# Designing a minibinder against a Conexibacter MORN repeat variant

A leucine sits in a loop of this target, a MORN repeat variant from Conexibacter, between an arginine and an aspartate. Together with valines and a proline near the C-terminus, it offers a greasy patch with charged edges to a helical, 73-residue minibinder. All structures and outcomes described here come from computation, and none was measured.

Target sequence: MSAIEFHDDHGRLHRDDGPARILPSGRQEWWRHGQLHREDGPAIVHANGSVKWYRNGRRHRVGAPACVYVNGTEKWYENGLRHRLDGPAATYPDGRRSWFVDGVEVRAPQRPRR

Starting binder sequence: NLRKAEALERFVNQPHLSPAERRAILRVMKRYGFLSEEELEALLKEGSQEAVRRKIREILREEIRKEREREAQ

This is the structural model for those sequences.
Amino acid sequence: MSAIEFHDDHGRLHRDDGPARILPSGRQEWWRHGQLHREDGPAIVHANGSVKWYRNGRRHRVGAPACVYVNGTEKWYENGLRHRLDGPAATYPDGRRSWFVDGVEVRAPQRPRR
Amino acid sequence: NLRKAEALERFVNQPHLSPAERRAILRVMKRYGFLSEEELEALLKEGSQEAVRRKIREILREEIRKEREREAQ
Repeated sequence: MSAIEFHDDHGRLHRDDGPARILPSGRQEWWRHGQLHREDGPAIVHANGSVKWYRNGRRHRVGAPACVYVNGTEKWYENGLRHRLDGPAATYPDGRRSWFVDGVEVRAPQRPRR
Repeated sequence: NLRKAEALERFVNQPHLSPAERRAILRVMKRYGFLSEEELEALLKEGSQEAVRRKIREILREEIRKEREREAQ
């Protein structure tokens, strides 16, 4: 019933080839020297199927949402801050959309019709 | 880098940015390699959206020139 954990030589969560922490629920976490981190996929895989990308302990993904929830919510992050230049950095199943640049909420750029 | 500069221009061309919005855009311009540290500090101190607009137009011209040069090789 305990979590399965892997550690580096200093006792920090770490694993080179796979998740460093696996919870009884099925949640999997990738860690590098005590920081959530994964280069080739999400660093957190939740038991319900939601996923989150991390680099060096911070939510981060370029060109795609860093947080993808099973309910359809998507959130874009770079270096731990909500951020997206070419569209909303947060979208929700109820249709709400928010734009963020470097963690600051901004107005959506107007799309010209004429 | 051209697409990034184009996206940044759309935000800067809005009629009025808050100081927080302007600072966020400047930090992103620095992170993407469009500004030196000195240029970032100068634009933050000036506090002028028009100065940021002038700078992004300069960046766009340079990125277009670079793209043209790559196509000619």

In the starting model, the binder's first helix lay against target Leu85, its second ran over target Val101, Asp102 and Val104, and the loop between them reached target Arg107. Each variant was made from the baseline, the best design up to that point, and compared with it. Replacements are always in the binder.

## 1. Phe11 to Gln, Leu17 to Tyr, Arg31 to His

Phe11, in the first helix, packed against target Leu85, Val101, Val106 and Pro109. Leu17, in the loop, grazed target Arg107, and Arg31, in the second helix, formed a salt bridge with target Asp102. Predicted binding was greatly reduced, and the variant could not be placed reliably. Giving up both an aromatic ring and a full positive charge may have been too much, though the effects cannot be separated.

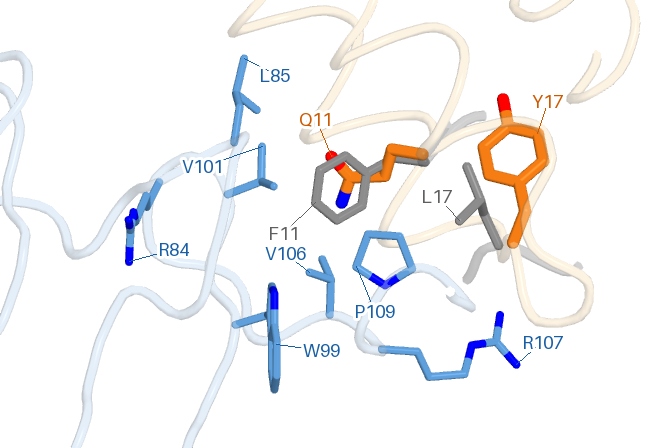
Phe11 to Gln and Leu17 to Tyr overlaid on the baseline pose near target Leu85, Val106 and Arg107, with old side chains gray, new ones orange and target residues blue. Each close-up shows one of several predicted models, with close polar atoms joined by dashes; a bond that most other predictions lack is treated as absent in the text.

## 2. Phe11 to Lys

Here only the ring spanning the target's leucine, valines and proline was replaced. The variant was expected to be a weaker binder. Lys11 kept only the contact with Leu85, and new bonds from binder Arg31 and Tyr32 to target Glu78 did not compensate. A slender, charged chain probably covers this hydrophobic patch poorly.

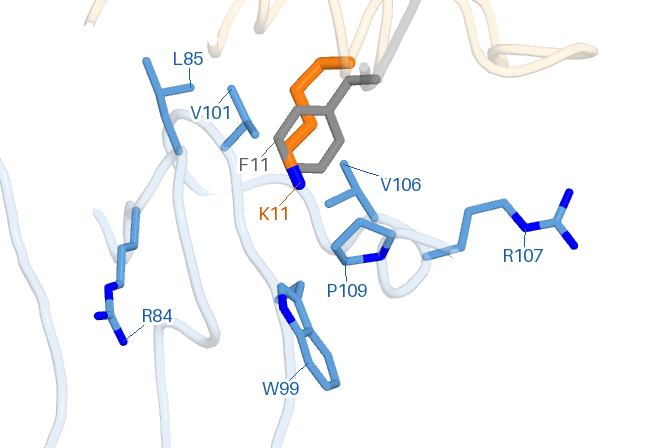
Phe11 to Lys, with target Leu85, Val101, Val106 and Pro109.

## 3. Ala7 to Gln

Ala7, a helical turn before Phe11, rested on target Leu85. Predicted binding was essentially unchanged, and the baseline stayed. Gln7 also packed on Leu85, suggesting room for a longer, polar side chain. At target Arg107, binder Gln14 lost a hydrogen bond while Glu21 gained one to the backbone.

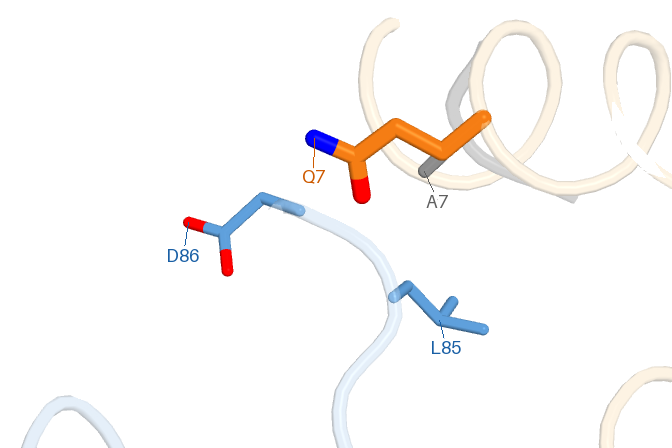
Ala7 to Gln beside target Leu85 and Asp86.

## 4. Ala7 to Gln, Phe11 to Tyr, Glu71 to Leu

Ala7 and Phe11 shared target Leu85, while Glu71, in the fourth helix, had no steady target contact. The combination was expected to enhance affinity and became the baseline.

Tyr11 preserved the ring's packing and added hydrogen bonds to the backbone of target Arg84 and Leu85. Binder Gln14 traded its bond to target Arg107 for one to the Ala108 backbone and packed on Pro109. Since Gln7 alone had been neutral and Leu71 made no lasting contact, the tyrosine hydroxyl is the likeliest contributor, although it was not tested alone.

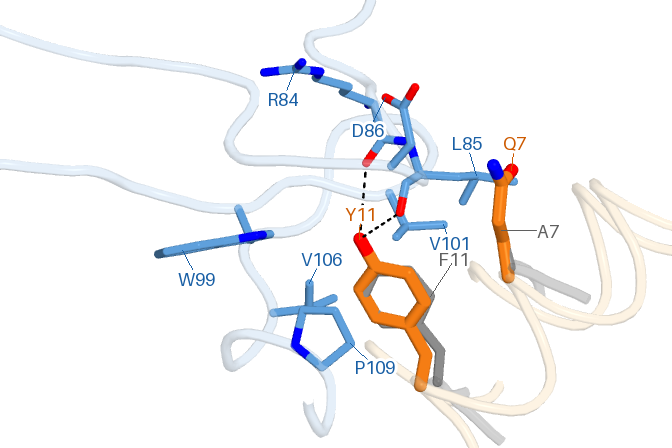
Phe11 to Tyr and Ala7 to Gln, with target Arg84, Leu85, Asp86 and Val106.

## 5. Lys4 to Arg

Lys4, early in the first helix, only brushed target Leu85. The replacement was predicted to be tolerated, without displacing the baseline. Arg4 lightly touched target Val62 and Leu85, so exchanging one positive charge for another at the rim apparently mattered little.

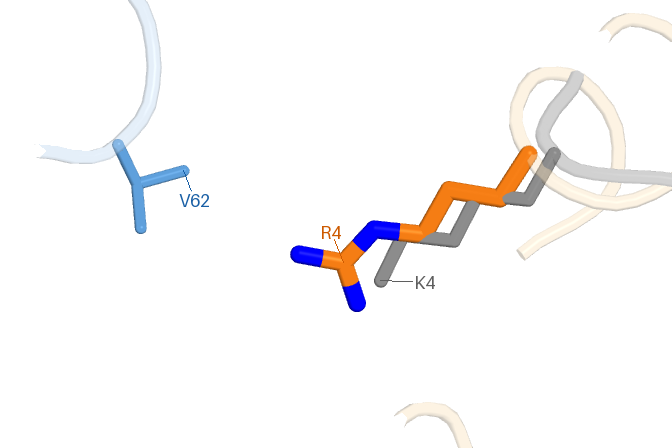
Lys4 to Arg near target Val62.

## 6. His16 to Phe, Leu17 to Lys

Both loop residues met target Arg107, His16 through a backbone hydrogen bond and Leu17 only glancingly. The pair was expected to reduce affinity. Phe16 had no steady contact, Lys17 packed against Arg107, and binder Glu21 lost its bond to that residue's backbone. The loop may have shifted, and a lysine beside an arginine could add repulsion.

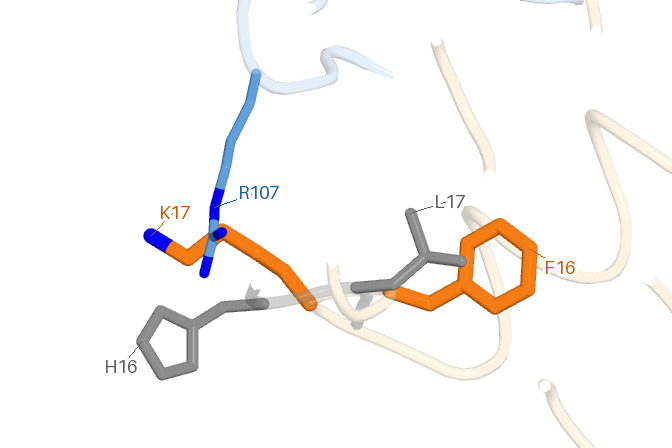
Leu17 to Lys and His16 to Phe beside target Arg107.

## 7. Tyr11 to Met, Glu21 to Asp, Ala24 to Phe

Tyr11 covered the hydrophobic patch. In the second helix, Glu21 packed on target Val106 and formed a salt bridge with Arg107, while Ala24 sat against target Val101 and Val104. The variant was expected to be a far weaker binder, with no dependable pose. Methionine lacks the ring and hydroxyl, aspartate has less reach, and phenylalanine may crowd the valines; any of these could have contributed.

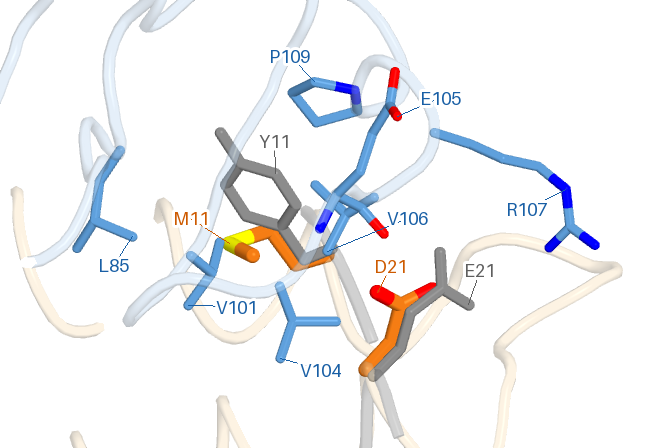
Tyr11 to Met and Glu21 to Asp overlaid on the baseline pose, with target Leu85, Val106 and Arg107.

## 8. Leu8 to Ile, Tyr11 to Lys, Leu17 to Ile

Leu8 and Tyr11 both packed on target Leu85, and Leu17 lay at the fringe of target Arg107. These replacements were predicted to be severely damaging, and no convincing complex emerged. Lysine at position 11 had already fared poorly alone, making it the main suspect, though the isoleucines may have added to the loss.

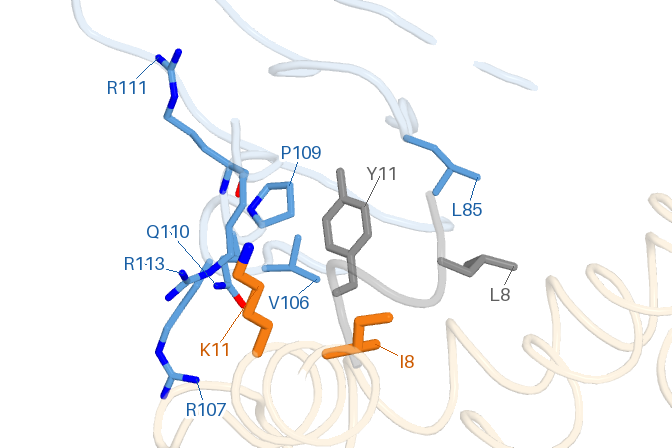
Tyr11 to Lys and Leu8 to Ile overlaid on the baseline pose, with target Leu85, Val106 and Pro109.

## 9. Tyr11 to Phe, Gln14 to Lys, Arg27 to Phe

Tyr11 bonded to the backbone of target Arg84 and Leu85, Gln14 to that of Ala108, and Arg27 paired with target Asp102. Predicted binding fell steeply, leaving the binder's placement uncertain. Phenylalanine at position 11 had supported a pose in the starting design, so the other replacements, or the combined loss of polar contacts, seem more likely responsible.

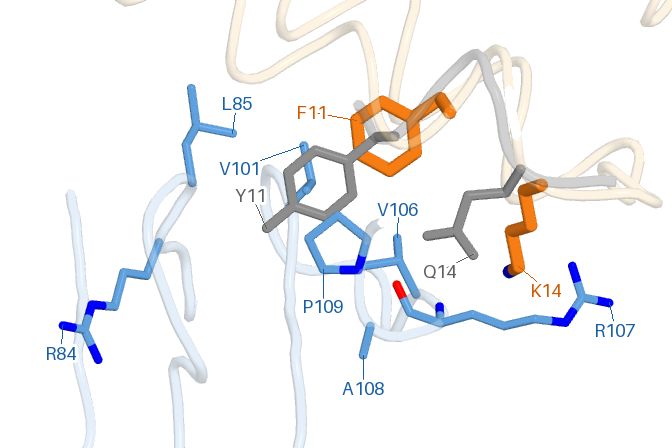
Tyr11 to Phe and Gln14 to Lys overlaid on the baseline pose, with target Arg84, Leu85 and Ala108.

## 10. Glu9 to Leu, Arg10 to Gly, Tyr11 to Phe

Along the first helix, Glu9 had no steady target contact, Arg10 packed on target Pro112, and Tyr11 held its backbone bonds. Predicted binding was about the same, so the baseline was retained. Phe11 lost those bonds but covered the patch, including target Trp99, and Leu9 remained unengaged. Gly10 formed a backbone-to-backbone hydrogen bond with target Gln110, which may have offset the missing hydroxyl.

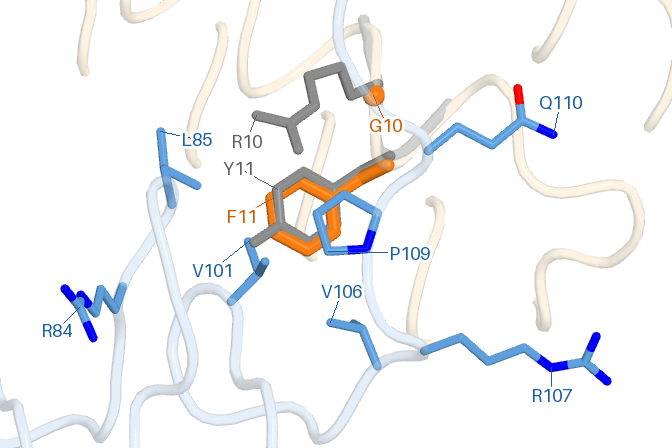
Tyr11 to Phe and Arg10 to Gly, with target Leu85, Val106, Pro109 and Gln110.

## 11. Arg10 to Gly, Asn13 to Ala

Arg10 leaned on target Pro112, and Asn13, at the end of the first helix, skimmed target Gln110. Predicted binding was improved, and both replacements were carried forward. Gly10 again bonded to the Gln110 backbone, now with Tyr11 in place, and Ala13 packed on Gln110. Smaller side chains plausibly let the target's tail approach the helix, although neither replacement was tried alone.

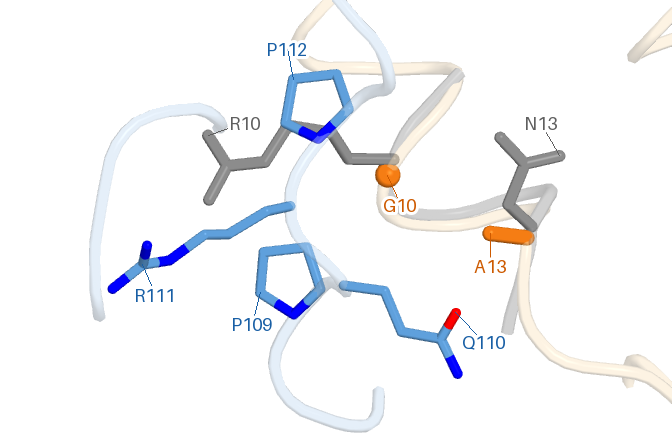
Arg10 to Gly and Asn13 to Ala, with target Pro109, Gln110 and Pro112.

## 12. Arg31 to Tyr

Arg31 reached from the second helix to form a salt bridge with target Asp102. This single replacement was expected to reduce affinity sharply. Tyr31 lost the bridge and made only a faint contact with target Asn79. A neutral ring cannot balance the aspartate's charge, which suggests that this pairing was an important anchor.

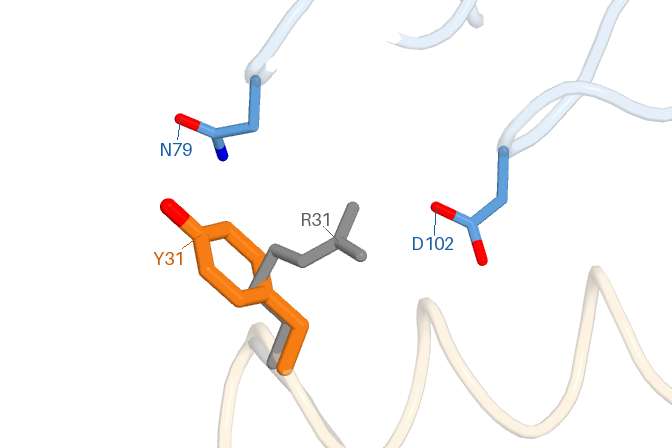
Arg31 to Tyr, with target Asn79 and Asp102.

## 13. Ile25 to Tyr

Ile25, in the middle of the second helix, scarcely reached target Val101. The variant was expected to be a stronger binder and took over as the baseline. Tyr25 packed on both Val101 and Val106, probably filling space that isoleucine had left open. Binder Arg27 lost its salt bridge to target Asp102, so that pairing appears more dispensable than the one from Arg31.

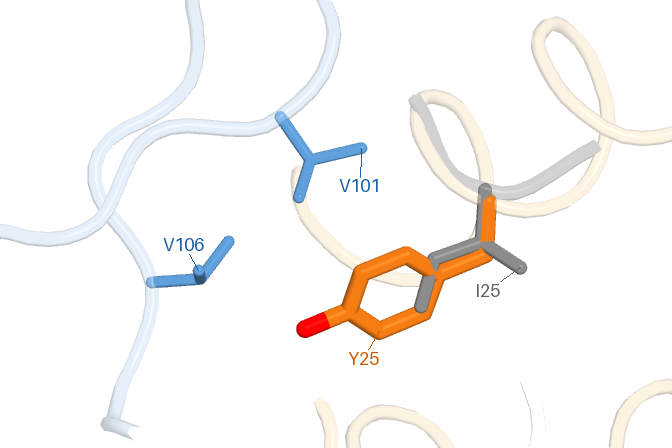
Ile25 to Tyr against target Val101 and Val106.

## 14. Ala5 to Leu, Ala20 to Lys, Glu21 to Gln

Ala5 had no steady target contact, Ala20 grazed target Val104, and Glu21 by now simply packed on target Val106. Predicted binding was reduced. Lys20 packed on Val104, and Gln21 kept Val106 while bonding to the target Glu105 backbone, but binder Ala24 and Val28 lost their packing on target Val101. The new contacts may have come at the cost of seating the second helix less snugly.

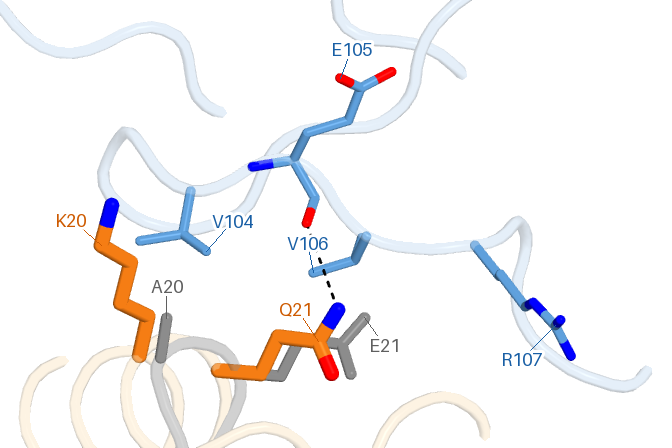
Glu21 to Gln and Ala20 to Lys, with target Val104, Glu105 and Val106.

## 15. Leu8 to Lys, Gln14 to Arg

Leu8 lay against target Leu85, while Gln14 packed on target Arg107 and Gln110 and bonded to the Ala108 backbone. The pair was predicted to be highly damaging, and the model found no trustworthy binding mode. One replacement put a charge against a leucine and the other put a positive charge beside an arginine; either could explain the loss.

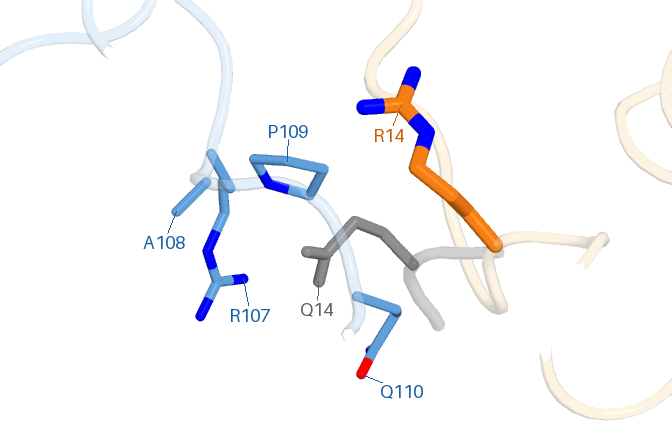
Gln14 to Arg overlaid on the baseline pose, with target Arg107, Ala108 and Gln110.

## 16. Glu9 to Leu

Glu9, in the first helix, made no sustained contact with the target. The variant was expected to be a much weaker binder. Leu9 made none either, so the contacts do not explain the result. The same replacement had been part of the neutral variant 10, so its effect may depend on the surrounding sequence.

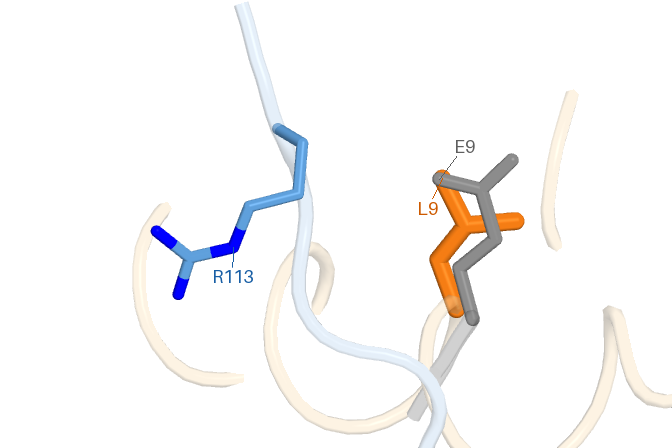
Glu9 to Leu, with target Arg113.

## 17. Lys4 to Arg

This replacement returned on the newer baseline, where Lys4 still just brushed target Leu85. Predicted binding was effectively unchanged, and the lysine stayed. Arg4 had no steady contact, consistent with a peripheral position. Binder Ala20 packed on target Val104 and Arg27 regained its bridge to target Asp102, without evident benefit.

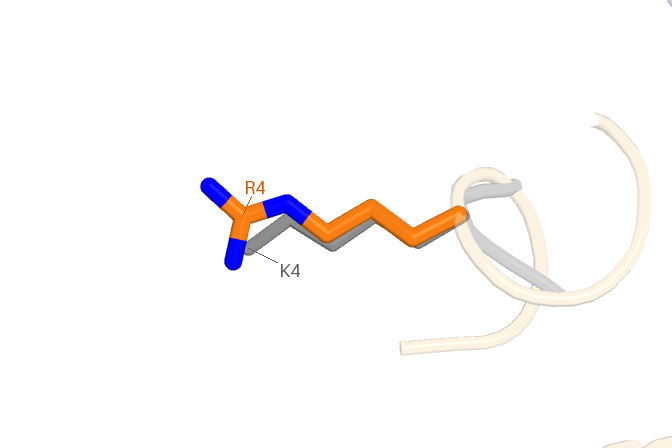
Lys4 to Arg, with no target residue near enough to be drawn.

## 18. Tyr11 to Leu, Val28 to Leu, Arg31 to Ile

Tyr11 spanned the hydrophobic patch, Val28 fitted against target His83, Val101 and Asp102, and Arg31 paired with Asp102. Together the replacements were expected to reduce affinity drastically, and no reliable pose was obtained. Losing the ring and the salt bridge, as in variant 1, is a plausible cause, so little can be concluded about Leu28.

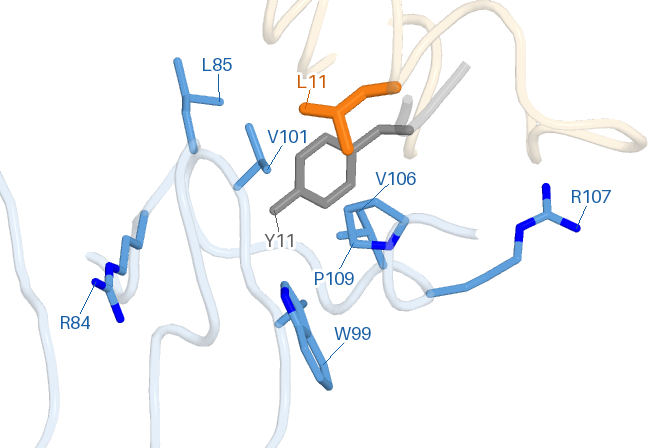
Tyr11 to Leu overlaid on the baseline pose, with target Leu85, Trp99, Val101 and Val106.

## 19. Glu6 to Lys

Glu6, in the first helix, had no persistent target contact. The charge reversal was predicted to be tolerated but was not adopted. Lys6 also stayed clear of the target, suggesting that charge matters little at this position.

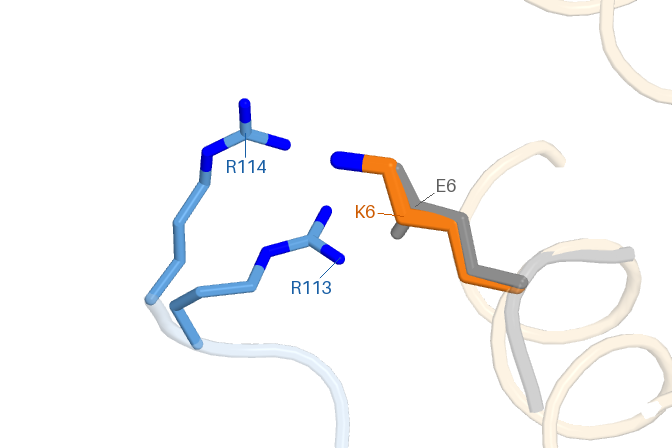
Glu6 to Lys, with target Arg113 and Arg114.

## What this target wants from a binder

The best design overall was variant 13, carrying Ala7 to Gln, Arg10 to Gly, Phe11 to Tyr, Asn13 to Ala, Ile25 to Tyr and Glu71 to Leu. It was expected to be a much stronger binder than the starting design, and its interface was modelled with confidence.

Final binder sequence: NLRKAEQLEGYVAQPHLSPAERRAYLRVMKRYGFLSEEELEALLKEGSQEAVRRKIREILREEIRKERERLAQ

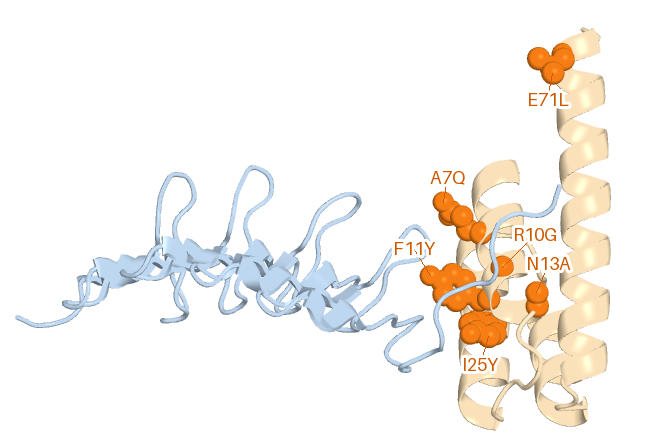
The whole final complex, with the target pale blue, the binder pale orange and side chains that differ from the start shown as orange spheres.

The predictions favor an aromatic ring at binder position 11, preferably tyrosine, which covers target Leu85, Trp99, Val101, Val106 and Pro109 while bonding to the loop backbone. Binder Gln7, Leu8 and Tyr32 complete the packing around Leu85, with Tyr32 also hydrogen bonding to target His83. On the second helix, they favor tyrosine at position 25 over the target's valines, alongside the compact Ala24 and Val28 and with Glu21 against target Val106.

At the edges, the predictions favor Arg31 opposite target Asp102, small residues at binder positions 10 and 13 beside target Gln110, and a neutral Gln14 bonding to the target Ala108 backbone.

They argue against non-aromatic residues at position 11, against removing the charge at position 31 and, on evidence from combined replacements only, against positive charges at positions 14 and 17 near target Arg107. Binder positions 4 and 6 tolerated the replacements tried, but Glu9 is best kept, since replacing it alone was predicted to be very costly despite its lack of steady contact.